The surface covered by this nanobody is a largely helical, heavily charged face of an archaeal protein, the probable ribosomal RNA small subunit methyltransferase A. All structures and binding outcomes here come from computation rather than measurement.

Target: MLRDELLAIFERYDIHPRKRMSQSFLVDERVIEKEVDYAEVDGKEVLEIGPGVGFLTRALAERAGKVVAVEKDGRLARLLQDSMPESVEVIEADFLKYNVKKAEVIVSNVPYSISSPLLFKIAEMDFERAVLCFQEEFARRMVAKSGSSEYSRLSVMSQLSFEPRILQKVSRGCFFPVPRVDSALVLLKPKGKKVDELSGRLINFIFQHRNRTVRSALVSSSRNLGIEKRELMQLAEQLPFRERRVISLTLEEIMELVGKKELRGKL

Starting nanobody, numbered sequentially along the chain: QVQLVESGGGLVRTGGSLRLSCAASGSILSRNFVKWYRQAPGLQREWIATISSRGLVIYASSVEGRFTGSRENEETVYLYLNNLEPEDTAVYYCEVRDRRTKQDYWGQGTQVTVSS

Folding the sequences together gives this model.
């Protein structure tokens, strides 16, 4: 019955979700309860990103010690302020620009358009545990292993920063309006390591050519690197894995590759 | 053990008014969102209002403008039923979900009968 309540809120606050905007709200009580259970929030301070109308927020507030809810939409922020208990601090802000360094637990039903920047922002934070709802394809790329067709820059970067784990699938029918794709709940725990800026750039460039050999991907990155193709051809002869396809490299092999002085010294 | 008790139902003529109460000892009502439902014979239970922890009320379209929810104190909430119609005849329930124990607490219900 959360759908009926959601519709009443939309009418009261003059909110008109449109299919083109792809704004969907989780309206399934069982999924909300599972998300709260997975997040292990009892007595904790919880950062909730994008609470929407607050169905997850109210569930968090009943078990958490405190909830800090960051909501960009002013109408939704006002709804939350007027309806949530005092243990919920509502902050009207764009999370991507909100200055926060740490949290105990992070929970979010992530808007599709900000999945990557949100993920990379929380990688810079200190936290114990995060449970996030992503589009299923995005979640599968986060956990993908080397060699699979879904293995990508997102796979490498997320697994260098965290131990991502898909907890469960969330059917598109659990949302209103019904989105075009299913979602998944993903657990993140930080590894304590940060990927340095140069390594991150190198990974980004070579994964644009992930079906090519390391040699070919490096040469194809000439414009991005600002190095002539001939020089990159010569450099590639000094690098490990030069005949391996980028998509076949494990995290350890990628870090060995991008850590080579011969490569880093040219940049 | 938490018990929710509804009261205030009765027989009333079309156009009449009633005040329903939902009571529980302790802080279960004040800490939680309180929902009102109704169920006419042979029909599914219908959500009609949610009273937030801070007292904001969201109403179903079928009752908006005629029904008013409010909090009296930590142990009591009200639902004022105005301009009642025969279609409002139902058993009215209050509900609280305790998410720590995943327990739904329902009252026994209070009968509202609206005569022509």
């Amino acid at each position: 019955m959360l759908r009926d309540e959601l519709l009443a809120i939309f009418e009261r606050y003059d909110i008109h979700p449109r299919k083109r905007m792809s704004q969907s709200f989780l309206v399934d009580e069982r999924v909300i309860e599972k998300e709260v259970d997975y997040a292990e929030v009892d007595g904790k301070e919880v950062l909730e990103i994008g609470p929407g109308v607050g169905f997850l927020t109210r569930a968090l507030a009943e078990r958490a010690g405190k909830v800090v809810a960051v909501e960009k939409d002013g109408r939704l922020a006002r709804l939350l302020q007027d309806s949530m208990p005092e243990s919920v601090e509502v902050i009207e802000a764009d999370f991507l620009k909100y200055n926060v360094k740490k949290a105990e637990v992070i929970v979010s039903n992530v808007p599709y358009s900000i999945s990557s920047p949100l993920l990379f922002k929380i990688a810079e934070m200190d936290f114990e545990r995060a449970v996030l709802c992503f589009q299923e394809e995005f979640a599968r790329r986060m956990v993908a292993k080397s060699g699979s067709s879904e293995y990508s820059r997102l796979s490498v970067m997320s697994q260098l920063s965290f131990e991502p784990r898909i907890l469960q699938k969330v059917s598109r029918g659990c949302f209103f309006p019904v989105p075009r794709v299913d979602s998944a709940l993903v657990l993140l725990k930080p590894k304590g390591k940060k990927v340095d800026e140069l390594s991150g750039r190198l990974i980004n460039f070579i994964f644009q050519h992930r079906n090519r050999t390391v040699r070919s991907a490096l040469v194809s990155s000439s414009r991005n690197l600002g190095i002539e193709k001939r020089e990159l051809m010569q450099l590639a002869e000094q690098l490990p894995f030069r005949e391996r396809r980028v998509i076949s490299l494990t995290l350890e092999e990628i870090m060995e590759l991008v850590g080579k002085k011969e490569l880093r010294g040219k940049l | 053990q938490v018990q929710l008790v509804e009261s205030g139902g009765g027989l009333v003529r079309t156009g009449g008014s009633l005040r329903l109460s939902c009571a529980a000892s302790g802080s279960i009502l004040s800490r939680n969102f309180v929902k009102w439902y109704r169920q006419a014979p042979g029909l599914q239970r219908e959500w009609i209002a949610t009273i937030s922890s801070r007292g904001l009320v969201i109403y179903a379209s079928s009752v908006e403008g005629r029904f008013t929810g409010s909090r009296e104190n930590e142990e009591t909430v009200y639902l004022y039923l105005n301009n009642l119609e025969p279609e409002d005849t139902a058993v009215y329930y209050c509900e609280v979900r305790d998410r720590r124990t995943k327990q739904d607490y329902w009252g026994q219900g209070t009968q509202v009968t609206v005569s022509s």

At the start, the binder's CDR2 and framework W47 lay against the target's first helix, around E5 and A8, and CDR2 also reached target D82 to M84. CDR1 met target R58, while basic CDR3 residues paired with target E29, E33 and D37.

The first mutant combined S53T in CDR2 with R97K in CDR3. S53 had grazed target S83 and P85, and R97 had formed a salt bridge with target E33. Predicted affinity rose, making this the current lead. K97 kept the bridge and rested against target E29, while T53 remained peripheral. Neither mutation could be credited separately.

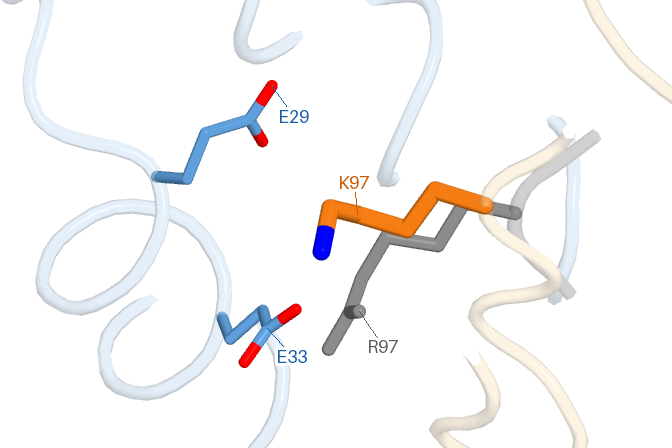
R97K beside target E29 and E33, with the old side chain gray, the new one orange and target residues blue. Dashes in these pictures mark polar contacts in a single prediction; the text counts only contacts that most of the models share.

F33Y in CDR1 and L56H in CDR2 replaced residues that had contacted target R58, S83 and M84, and target D82 and S83, respectively. The pair was predicted to be strongly deleterious and was dropped. No reliable binding pose emerged. Both mutations added polarity at packing positions, a possible but unconfirmed cause.

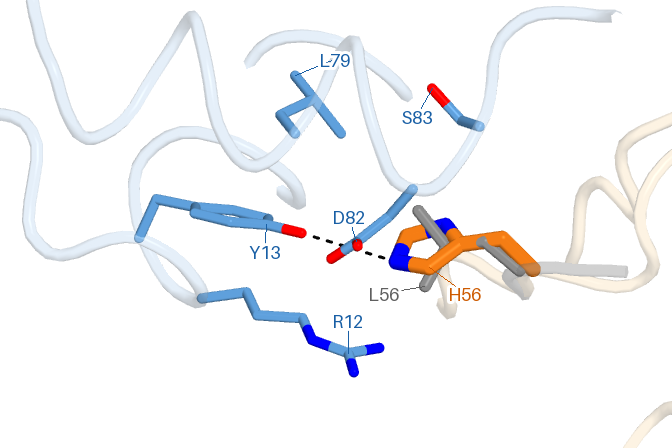
L56H with target R12, Y13, L79, D82 and S83.

S52Y and L56F enlarged two CDR2 residues. S52 had hydrogen-bonded to the target's S83 backbone, and L56 had leaned on target D82 and S83. Predicted affinity rose sharply, and this became the current lead. Y52 hydrogen-bonded to target E5 and R58 and packed against R58, S83 and M84, while F56 extended to target R12, Y13 and L79. The rings probably filled space that the smaller residues had left open.

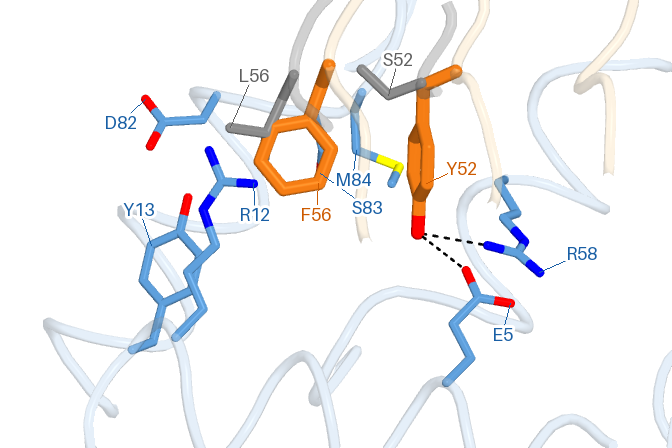
S52Y and L56F among target E5, R12, Y13, R58, D82, S83 and M84.

Next, N32S altered a CDR1 residue that only brushed target E62, and F56L removed the ring lying between target Y13 and D82. The combination was predicted to be neutral, so the lead stood. S32 made no lasting contact, and L56 retained only target S83. The contacts did not explain why so much lost packing was tolerated.

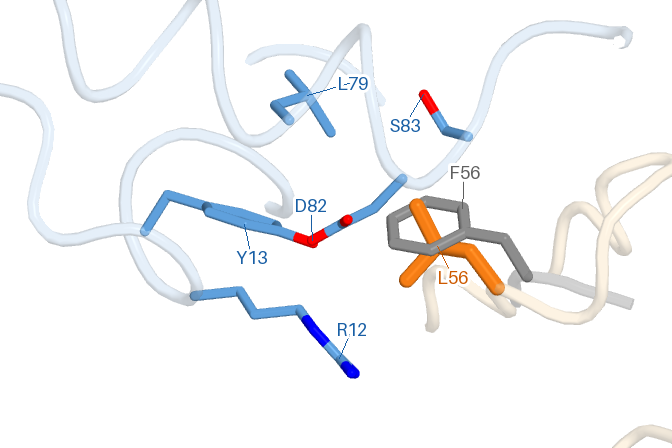
F56L near target R12, Y13, L79, D82 and S83.

N32E placed an acid where N32 had skimmed target E62, and Y52N shortened the residue linking target E5 and R58. Predicted affinity fell steeply, and both were discarded. The complex could not be modelled with confidence. Loss of the tyrosine's reach, repulsion from E62, or both may have been responsible.

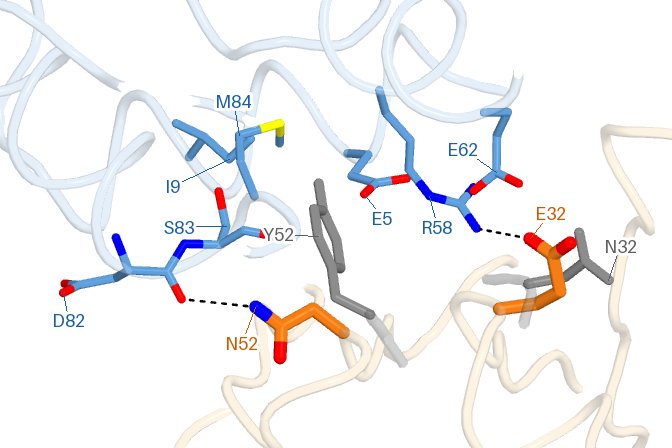
Y52N and N32E with target E5, I9, R58, E62, D82, S83 and M84.

T50E changed a CDR2 residue hydrogen-bonded to target E5. It came with K97N, at a lysine that in the current lead lay only loosely against target E29 and E62. This mutant was predicted to be highly deleterious and was set aside. E50 gained a salt bridge to target R58 but sat close to E5, and the binder's Y52 lost its bond to E5. N97 had no steady partner. Crowding like charges plausibly outweighed the new bridge.

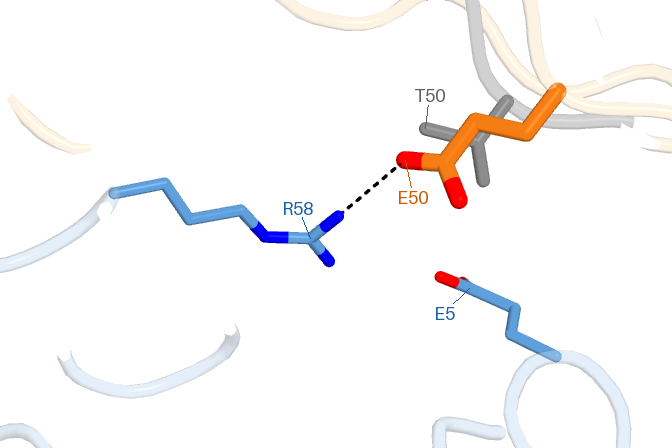
T50E with target E5 and R58.

N32D and F56K introduced charges where N32 had grazed target E62 and F56 had covered target R12, Y13, L79, D82 and S83. Predicted affinity fell, leaving the lead unchanged. K56 hydrogen-bonded to Y13 but approached the positive R12, while D32 neighbored the negative E62. Either repulsion could have contributed.

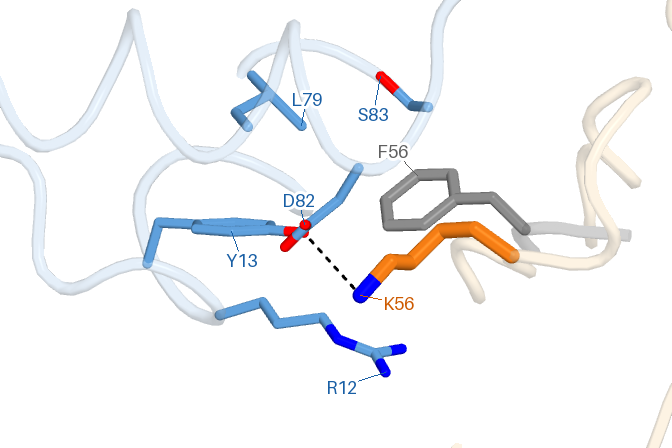
F56K alongside target R12, Y13, L79, D82 and S83.

Y52F removed the hydroxyl from the residue bonded to target E5 and R58, and K102R replaced a CDR3 lysine paired with target D37. The prediction was strongly deleterious, and neither was kept. F52 preserved the packing without the hydrogen bonds. R102 still bridged to D37 but came near target R63, and the binder's R99 lost its bridge to target E29. The hydroxyl probably mattered, although the arginine may have shared the blame.

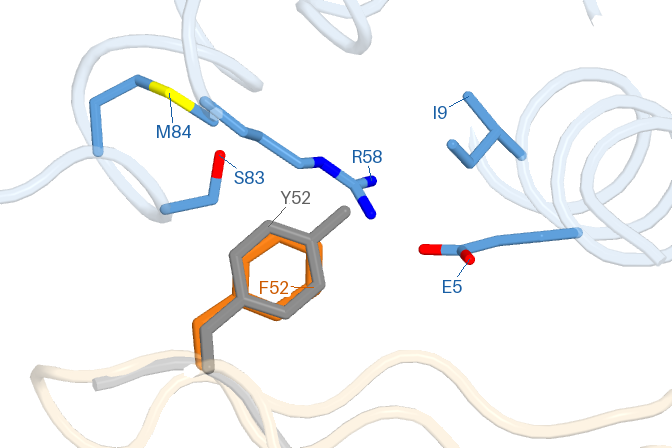
Y52F with target E5, I9, R58, S83 and M84.

F33D replaced a ring resting on target R58, while Y52S reverted the tyrosine spanning target E5, R58, S83 and M84. Predicted affinity fell, and the lead was retained. D33 formed a salt bridge with R58, but S52 touched only S83. The added charge pair apparently could not make up for the missing tyrosine.

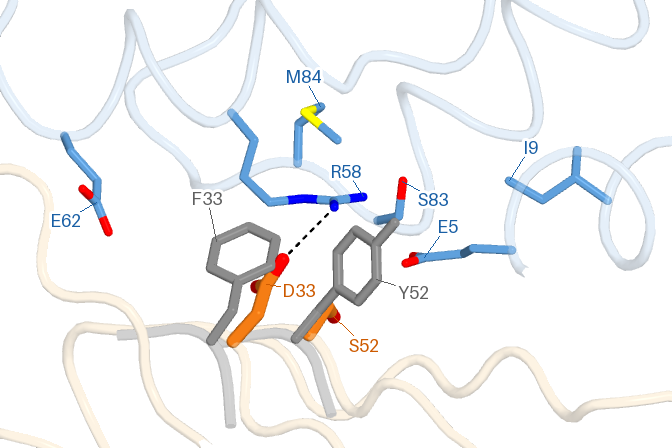
F33D and Y52S amid target E5, I9, R58, E62, S83 and M84.

V57T altered a CDR2 residue whose backbone bonded to target R12, and K97Y replaced the lysine loosely touching target E29 and E62. Together they were predicted to be neutral and were not adopted. T57 kept the backbone bond, which needs no particular side chain. Y97 packed against and hydrogen-bonded to target E33, suggesting that a charge there was not essential.

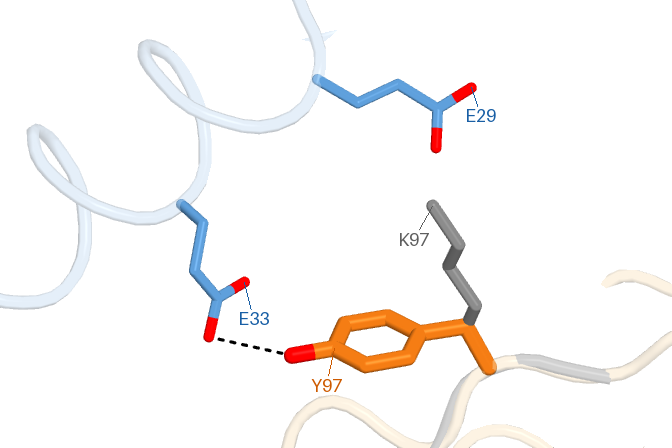
K97Y near target E29 and E33.

F33L trimmed the ring against target R58, and K97R restored the original residue in place of the lysine near target E29 and E62. This pairing was predicted to be beneficial and became the current lead. L33 still packed against R58, and R97 formed a salt bridge with target E33 despite the nearby target R30. The bridge may have helped, but the first mutant had improved with the opposite swap, so arginine was not clearly superior.

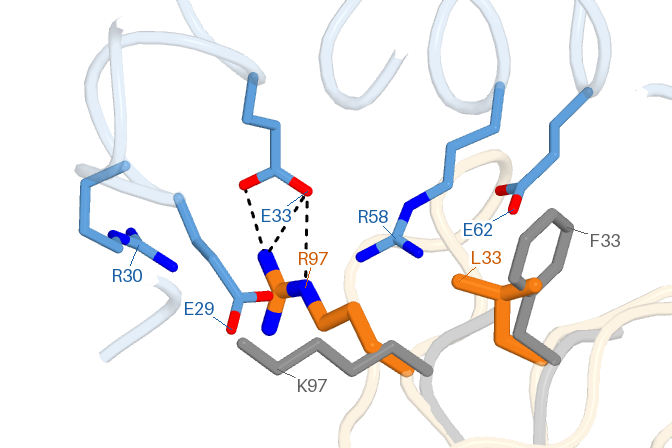
F33L and K97R with target E29, R30, E33, R58 and E62.

Y52R and F56G removed both CDR2 rings, one bonded to target E5 and R58 and the other lying on target Y13, L79, D82 and S83. Predicted affinity fell drastically, and the mutant was abandoned. No dependable pose was found. Arginine would probably face repulsion from R58, and glycine offers no side chain for packing.

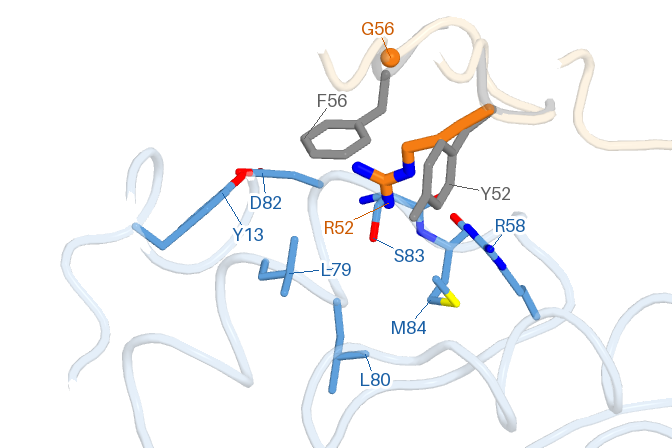
Y52R and F56G laid onto the earlier design's pose, with target Y13, R58, L79, L80, D82, S83 and M84.

L33I changed the branching of the residue against target R58, while F56L again shrank the one covering target Y13, L79, D82 and S83. The result was predicted to be deleterious, so the lead remained. I33 held its contact, but L56 lost Y13 and L79, and the binder's Y52 lost target M84. Looser CDR2 packing was a plausible cause, though F56L had been tolerated alongside N32S.

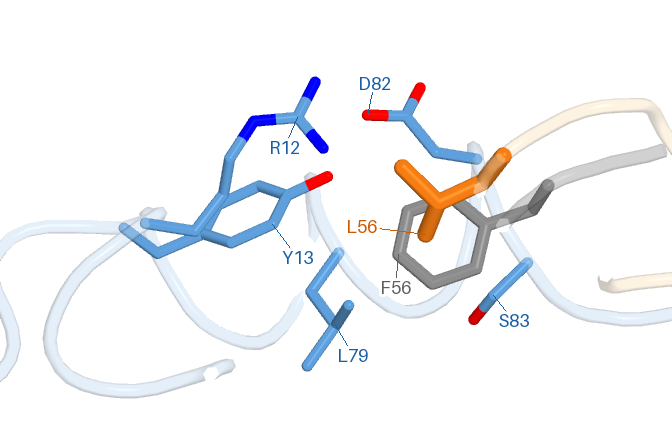
F56L with target R12, Y13, L79, D82 and S83.

F56L, at the same target patch, was also paired with R97Y, which replaced the arginine bridged to target E33. Predicted affinity fell, and neither mutation went forward. Y97 hydrogen-bonded to E33, L56 reached only target S83, and the binder's Y52 lost its bond to target R58. Since Y97 had been tolerated earlier, suspicion again fell on L56, although the lost salt bridge could also have counted.

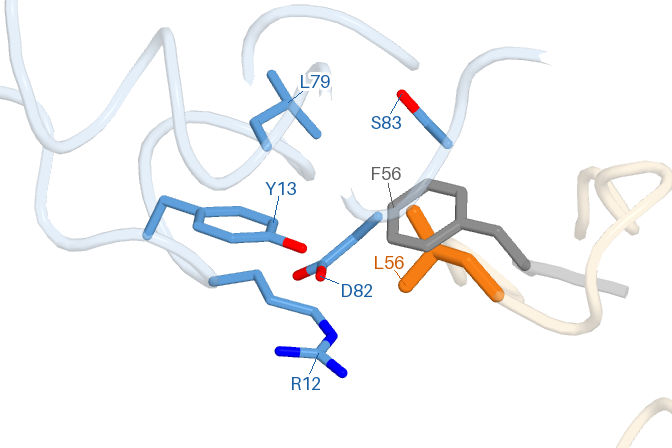
F56L shown against target R12, Y13, L79, D82 and S83.

T50E, at the threonine bonded to target E5, was combined with R99P in CDR3, where the arginine had bridged target E29 and E62 and lain against A59. The mutations were predicted to be severely deleterious and were rejected. The binder shifted, P99 touched only E62, and E50 again paired with target R58 while crowding E5. Lost salt bridges and acid repulsion probably both contributed.

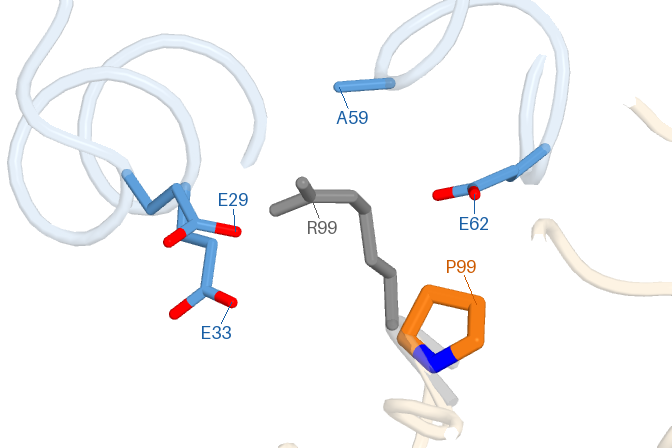
R99P with target E29, E33, A59 and E62.

The best design overall was the lead established by F33L and K97R. It differed from the start by F33L, S52Y, S53T and L56F, with a confidently modelled interface and much higher predicted affinity.

Final nanobody: QVQLVESGGGLVRTGGSLRLSCAASGSILSRNLVKWYRQAPGLQREWIATIYTRGFVIYASSVEGRFTGSRENEETVYLYLNNLEPEDTAVYYCEVRDRRTKQDYWGQGTQVTVSS

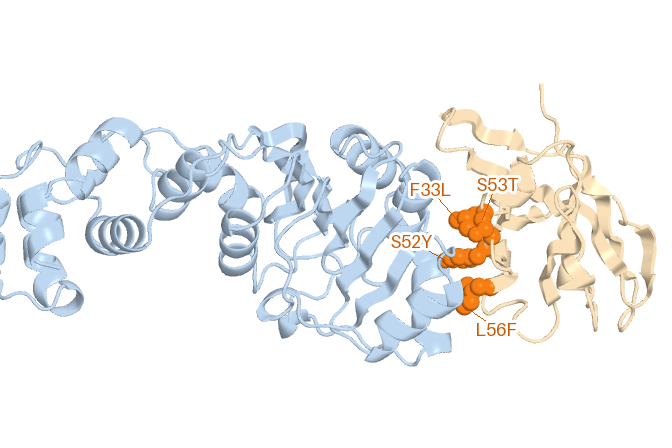
The final complex, with the target pale blue, the binder pale orange and side chains that differ from the start as orange spheres.

For this target, the predictions favored a CDR2 with tyrosine at 52, able to pack and to bond with target E5 and R58, and phenylalanine at 56, reaching target Y13 and L79. Leucine sufficed at binder position 33 against target R58. The binder's W47, T50 and I58 covered the first helix, while its K35, R97, R99 and K102 supplied positive charge for target E5, E29, E33, D37 and E62. Position 97 appeared adaptable, also accommodating lysine or tyrosine.

The predictions disfavored mutants with acids at binder positions 32 or 50, any tested replacement of Y52, polar residues or glycine at 56, or proline at 99. Because every mutation had a partner, these preferences remain inferences, best supported where they recurred, at positions 50, 52 and 56.